The target is an archaeal metal-dependent transcriptional regulator, possibly a single domain of the full protein. The site spans parts of several helices and their adjoining loops, mixing nonpolar side chains, charged groups and exposed backbone. None of these binders has been made or tested, so every structure and binding effect is a prediction.

Target sequence: MEERAVTPEDGTMSSNTSEALEMYIKTVYDLEKNGERARTKEIARKLGVKEPSVTEMLQKLKRKSFVKYKRYHGATLTSKGRRLAKDLTGP

Starting binder, a 94-residue minibinder: NRRDEIIEILQRRLIRLREDVRYIIRRGDSDREKINIILWRINFFIDIVRRRRRKASEPSQRRALDEIERDLRKLRRRFRRYIRRVRRRRRRSQ

Computed backbone of the complex, before any changes:
Amino acid sequence: MEERAVTPEDGTMSSNTSEALEMYIKTVYDLEKNGERARTKEIARKLGVKEPSVTEMLQKLKRKSFVKYKRYHGATLTSKGRRLAKDLTGP
Amino acid sequence: NRRDEIIEILQRRLIRLREDVRYIIRRGDSDREKINIILWRINFFIDIVRRRRRKASEPSQRRALDEIERDLRKLRRRFRRYIRRVRRRRRRSQ
């Protein structure tokens, strides 16, 4: 079922966005605002998790269209990812 | 409605976060990274609640969000006291 990929509420907090997913999105957002590249090492350090766990979550976020991610290049938020970050803690 | 649904999500997350804090304190877990992530989660959660409070129009929703924020600030004070105890122990062992 591909309904989730096309819903208009994608990019907002919901029962379908876990706390863990939101923490990762916020972390990438904060790194970008500081002019830093969101690499697995930096994300792992900020969240207190192992780098393989970060890689696994970044692949999940990429599949859900929240980030663009390539190994060794780090992650950047998509427009959907930025909308979620702003929905969580924006003005 | 959707705003009530979000408040229920936040209420359940507060319960889970409170349990995680209680577990760390009860076990005396002093792992620096675990402490840092818990404090980060508390502050992140407060930011989410404050944002939702700014946008809430219904009195019952405002009251529920104020209660959640009050509980989170209390949890943060409790956890900060624990952090001070951990730091005091580290200084004595240095």

The binder meets the target through its first two helices. Each candidate makes replacements in the reference, the best design so far, and is compared with it. The starting binder is the first reference.

The R2→V/I6→V/I9→L/R54→M candidate is predicted to engage the target far less strongly than the reference. In helix 1 of the reference, R2 hydrogen-bonds to target T12 and M13, while I6 and I9 rest on the target's M13–S15 loop. On helix 2, R54 bonds to the backbone of target G90. Valine and methionine cannot supply those side-chain bonds, but no reliable pose emerges to show which replacement matters.

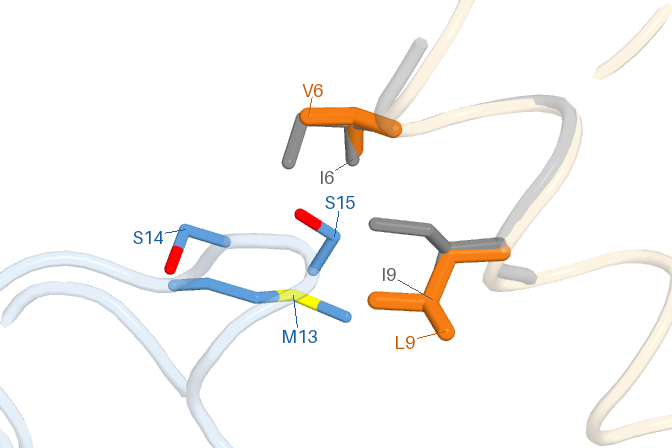
I9→L and I6→V, overlaid on the reference pose near target M13, S14 and S15, with old side chains gray, new ones orange and target residues blue. The close-ups each come from a single predicted structure, whose polar contacts are dashed; a bond that most other predictions lack is treated as absent in the text.

I6→T/I48→V/R51→N is expected to bind less tightly than the reference. T6 loses contact with target M13, while V48 stays on target L88. N51 bonds to the target backbone at D87 and L88, where the longer arginine reaches K86, D87 and G90. The pose shifts and R2 loses its hydrogen bonds, suggesting that helix 1 is less well anchored.

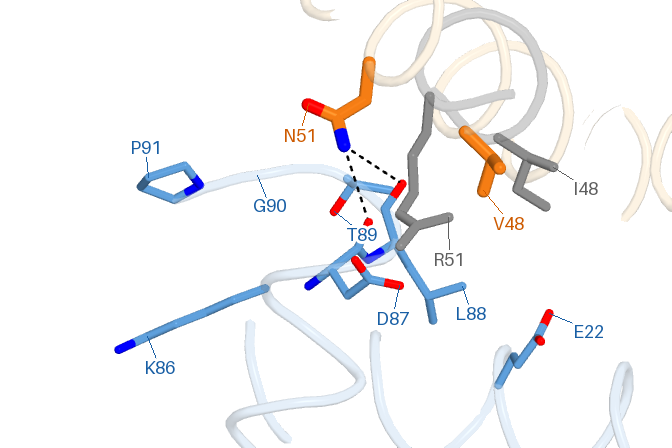
R51→N and I48→V with target E22 and K86–P91.

After I37→W/W40→Q, computed affinity is about level with the reference, which stays. On helix 2, I37 touches only target M23, whereas the broad W37 ring also covers A20, L47 and V49. Q40 keeps target L47 but gives up M23 and K26. The gain at one position may offset the loss at the other.

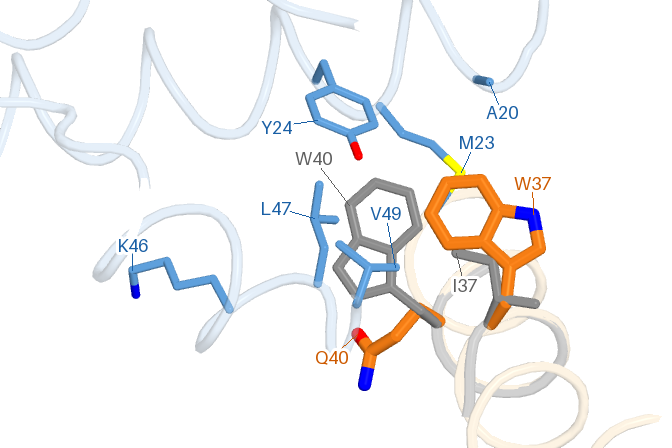
I37→W and W40→Q, with the old binder overlaid on the new pose, near target A20, M23, Y24, L47 and V49.

With E33→H/I37→W/I48→V in place, the binder plausibly binds better, by prediction, and becomes the reference. E33 only grazes target G48, but H33 rests against it and bonds to its backbone. W37 spreads over target A20, M23, Y24, L47 and V49, and V48 keeps target L88. Burying this largely nonpolar patch is a likely benefit, although the replacements are not separated.

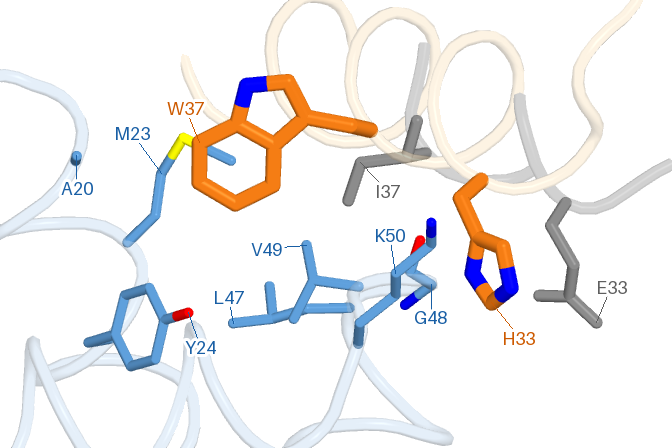
I37→W and E33→H with target A20, M23, Y24 and L47–K50.

Given R13→A/F45→L/D47→Y/R51→E, the binder's modelled hold loosens greatly. In the reference, helix 1's R13 forms a salt bridge with target E22, bonds to the T17 backbone and lies against E19. Alanine can reproduce none of this. E51 brings negative charge toward target D87 and nearby backbone oxygens. The other replacements alter light contacts with target E19 and T89. Without a dependable pose, the polar changes are only suspects.

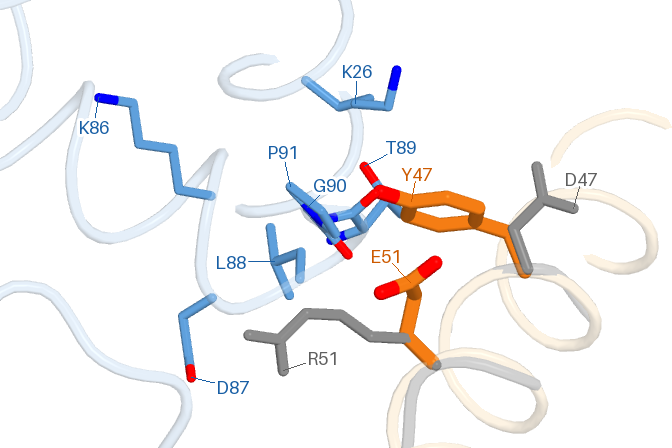
R51→E and D47→Y, overlaid on the reference pose near target K26 and K86–P91.

The predicted effect of R13→Y/F44→Y/R54→F is strongly unfavorable. Y13 cannot keep the salt bridge to target E22, nor F54 the bond to target G90. F44 sits centrally on helix 2, against target E22, M23, K26, L88 and T89, where an added hydroxyl may be hard to accommodate. The candidate has no trustworthy pose against which to check this.

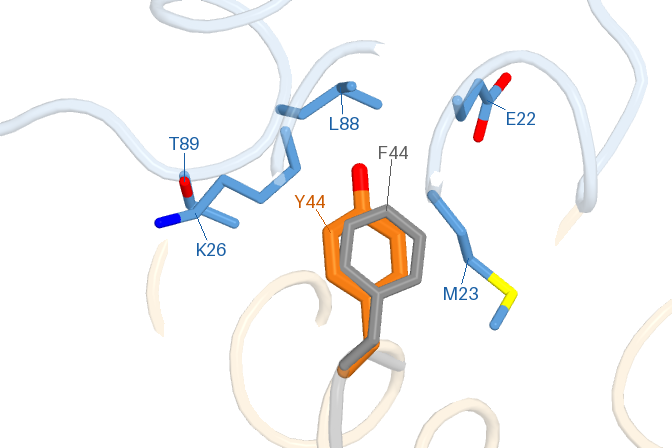
F44→Y, overlaid on the reference pose near target E22, M23, K26, L88 and T89.

The W40→M/R54→N candidate engages the target less strongly than the reference in the model. M40 retains target L47 but leaves M23 and K26, and N54 no longer reaches target G90. Binder H33, F44 and V48 also lose some packing. These smaller side chains appear to thin the interface with nothing added in return.

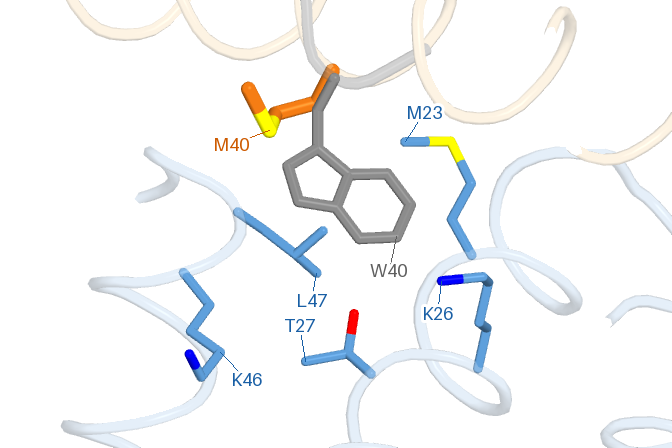
W40→M with target M23, K26, T27, K46 and L47.

R13→M/R51→N/R52→K/K55→L is predicted to bind far less tightly than the reference. The replacements remove R13's charge beside target E22 and alter the helix 2 residues that grip target K86–P91. Lysine could preserve R52's salt bridge to target D87, but leucine cannot make K55's bond to the P91 backbone. The pose is unresolved, so the loss of charged anchors remains an inferred cause.

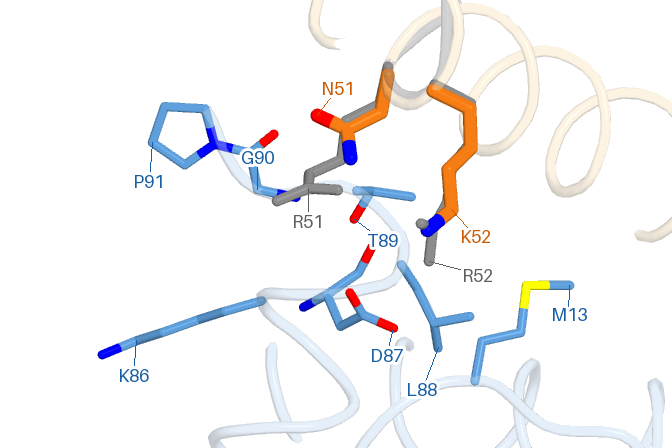
R51→N and R52→K, overlaid on the reference pose near target M13 and K86–P91.

After H33→G/R51→H, the binder shows a computed gain in affinity and takes over as the reference. G33 gives up the bond to target G48, and R54 loses its bond to target G90. H51 keeps backbone bonds to target K86 and D87 while lying against L88, T89 and G90. A compact ring that both packs and donates hydrogen bonds may suit this helix end, though the contacts do not clearly explain the gain.

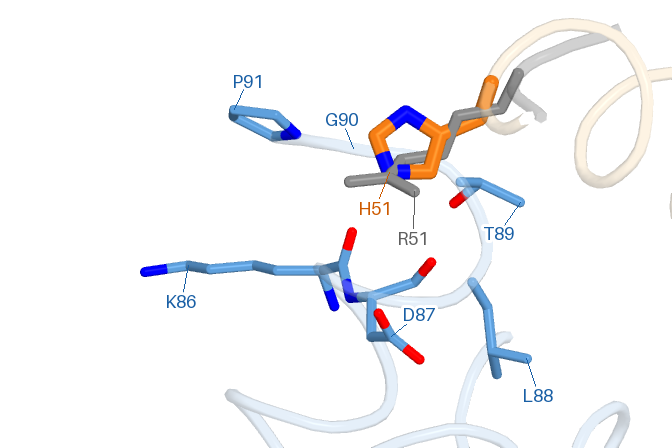
R51→H with target K86–P91.

With I9→Q/V48→D, the binder is expected to bind much worse, and no credible pose is found. In the reference, I9 lies on target S14 and S15, and V48 on target L88. Both become polar. Aspartate against a leucine, with acidic target D87 next door, is a likely liability.

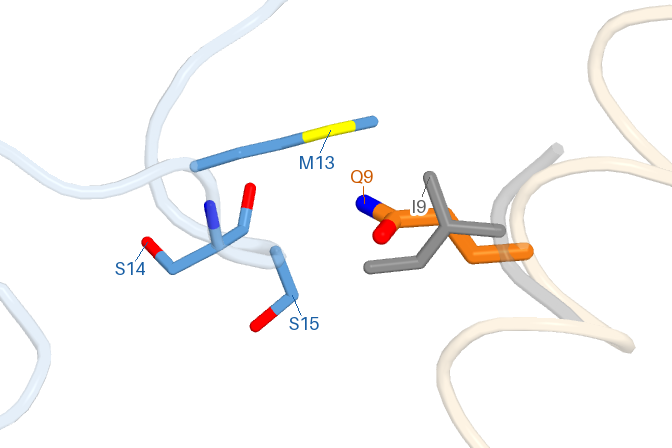
I9→Q, overlaid on the reference pose near target M13, S14 and S15.

R2→A/R13→D/W40→F/F45→Y greatly loosens the predicted hold. A2 cannot make R2's bonds to the target loop, and F40 offers a smaller ring to target M23, K26, T27 and L47. Y45 adds a hydroxyl near target E19. D13 reverses the charge facing target E19 and E22, so repulsion is a reasonable guess, with no reliable pose to confirm it.

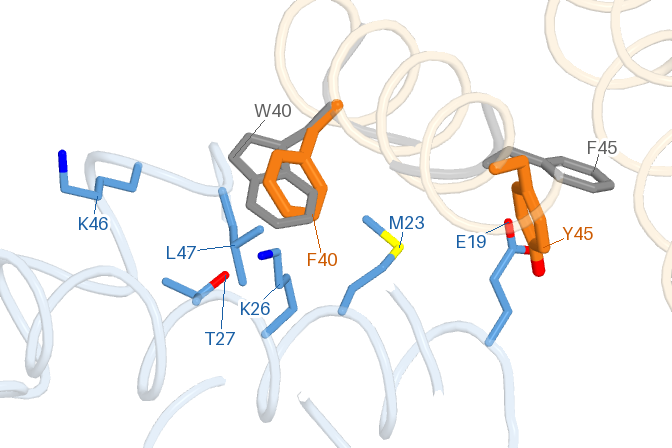
W40→F and F45→Y, overlaid on the reference pose near target E19, M23, K26, T27, K46 and L47.

For R13→F/N36→W, the modelled effect is strongly unfavorable, again without a settled pose. Phenylalanine cannot bond to target T17 or pair with E22. N36 only brushes target R45, L47 and G48, and tryptophan might crowd them. Every replacement of R13 so far accompanies a large loss, though always alongside other changes.

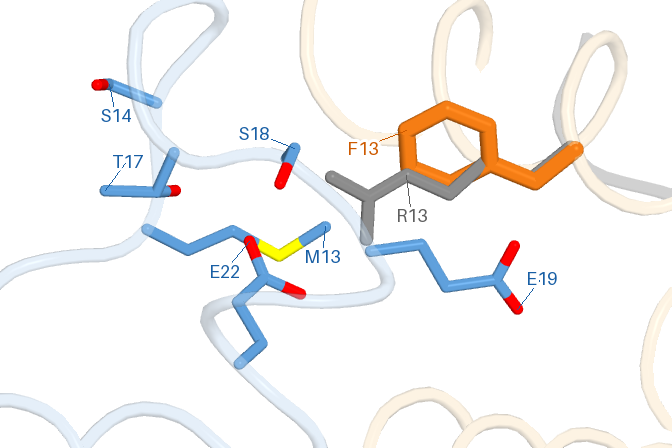
R13→F, overlaid on the reference pose near target M13, S14, T17, S18, E19 and E22.

The G33→H/I38→N/W40→Q/F45→N candidate is computed to engage the target more strongly and becomes the reference. H33 restores the bond to target G48 and touches K50. N45 hydrogen-bonds to target E19, which phenylalanine only skims. Q40 keeps just target L47, and position 38 has no steady contact before or after. Elsewhere, R2 gains a salt bridge to target D87 and V48 reaches target M13. Together these gains seem to outweigh the lost tryptophan packing.

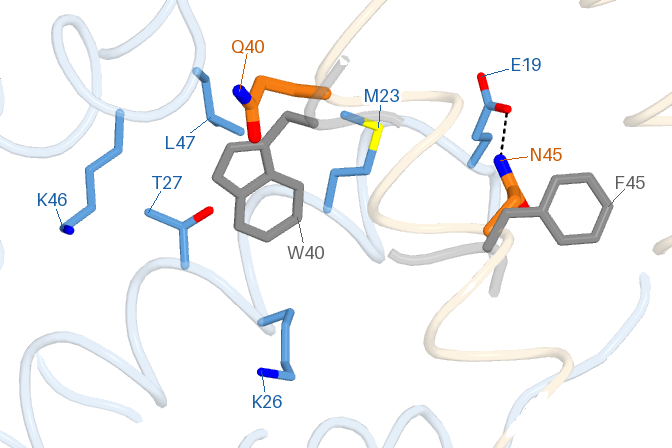
W40→Q and F45→N with target E19, M23, K26, T27, K46 and L47.

R52→Q/R54→S is predicted to bind about as tightly as the reference and is not carried forward. Q52 loses the salt bridge to target D87 but keeps the bond to its backbone. S54 gives up only a glancing contact with target T89. Neither arginine appears essential here.

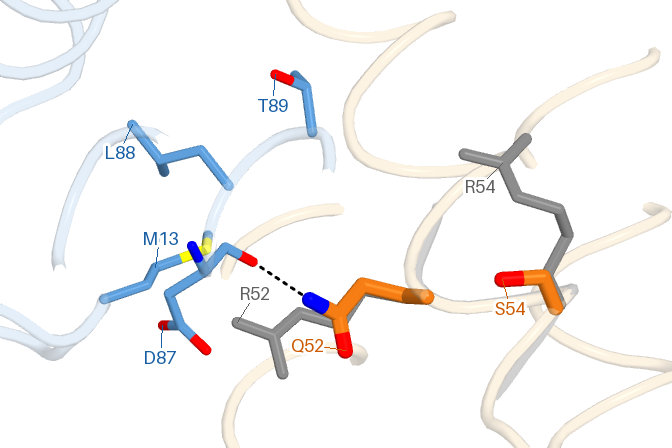
R52→Q and R54→S with target M13, D87, L88 and T89.

After R13→A/W37→F/V48→A/H51→R, expected affinity falls far below the reference. A13 loses the bonds to target T17 and E22. F37 covers only M23 and V49 of the target's nonpolar patch, and A48 leaves target M13 and L88. R51 holds only target L88 in a shifted pose. Several anchors weaken together, which probably accounts for the size of the loss.

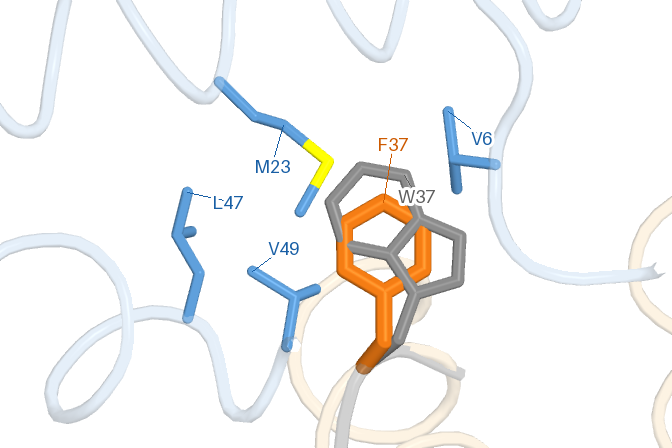
W37→F, with the old binder overlaid on the new pose, near target V6, M23, L47 and V49.

With L10→M/W37→V/R41→H/H51→E, the model suggests much worse binding, in a different pose. M10 leaves target M13, and V37 has no steady contact with the patch that tryptophan covers. H41 still touches target E19 but lacks arginine's salt bridge. E51 pairs with target K26 instead of bonding to the K86 and D87 backbone, and this new pair apparently fails to compensate.

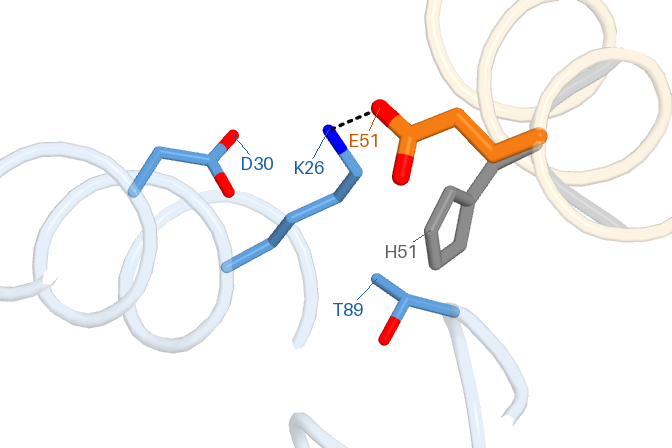
H51→E, with the old binder overlaid on the new pose, near target K26, D30 and T89.

Given R52→F/S60→A, the predicted hold stays about the same, and the reference is kept. F52 trades the bonds to target D87 for packing on M13. Position 60, on helix 3, has no steady target contact either way. The R52 salt bridge again looks dispensable.

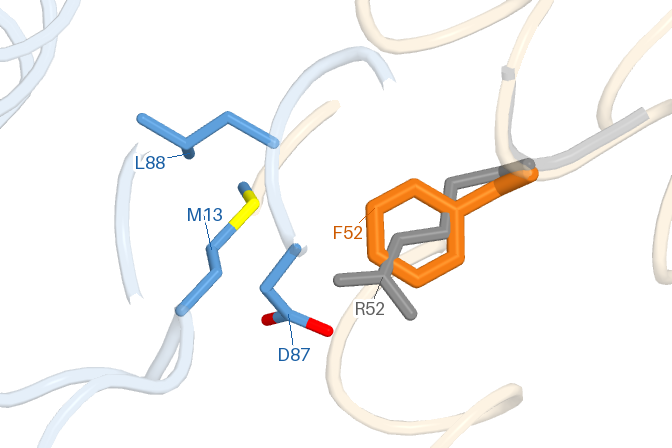
R52→F with target M13, D87 and L88.

The computed effect of I6→W/L10→M/N36→T/R41→Y is unfavorable. W6 and M10 both lose target M13, with W6 settling on L88 instead. Y41 keeps its packing on target E19 and M23 but cannot form the salt bridge. T36 sits closer against target L47 and G48, yet the pose shifts and R2 loses its bonds. The losses on helix 1 and at position 41 probably outweigh the added packing.

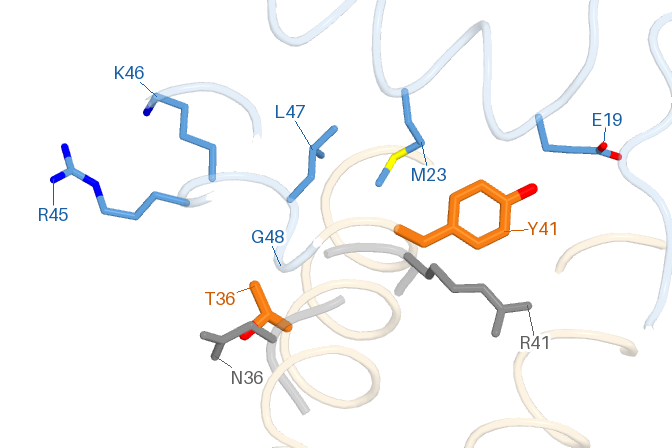
R41→Y and N36→T with target E19, M23 and R45–G48.

The best design overall is the G33→H/I38→N/W40→Q/F45→N candidate. Relative to the start it carries E33→H/I37→W/I38→N/W40→Q/F45→N/I48→V/R51→H, and it is predicted to bind far better, with a confidently modelled interface.

Final binder: NRRDEIIEILQRRLIRLREDVRYIIRRGDSDRHKINWNLQRINFNIDVVRHRRRKASEPSQRRALDEIERDLRKLRRRFRRYIRRVRRRRRRSQ

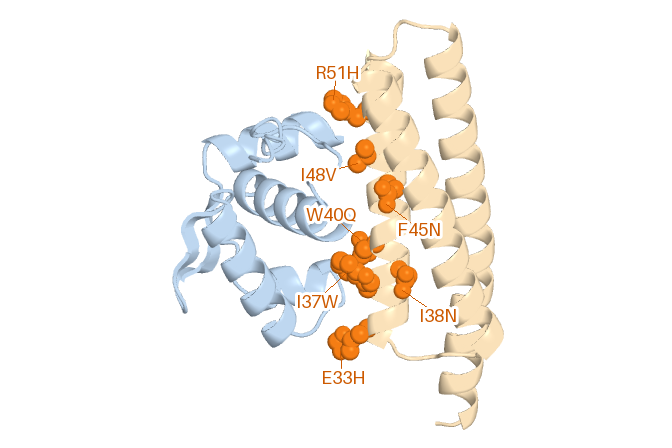
The final complex, with the target pale blue, the binder pale orange and side chains that differ from the start as orange spheres.

The predictions favor a nonpolar center flanked by polar anchors, although no replacement is assessed alone. The center is a large aromatic, W37, on target A20, M23, Y24, L47 and V49, with F44 across target M23 and L88. Aliphatic side chains at binder positions 6, 9, 10 and 48 cover the target's M13–S15 loop and L88.

Around this center, the models favor R13 and R41 against target E22 and E19, with N45 as a further donor to E19. H33 and H51 meet exposed target backbone at G48 and K86–D87, and R2 links target M13 and D87. Binder positions 52, 54 and 60 look tolerant, and position 40 can be glutamine when W37 is present. The changes to avoid, on these predictions, are replacing R13, shrinking W37, removing R41's charge, disturbing helix 1's packing on target M13, and placing acids at binder positions 13, 48 or 51.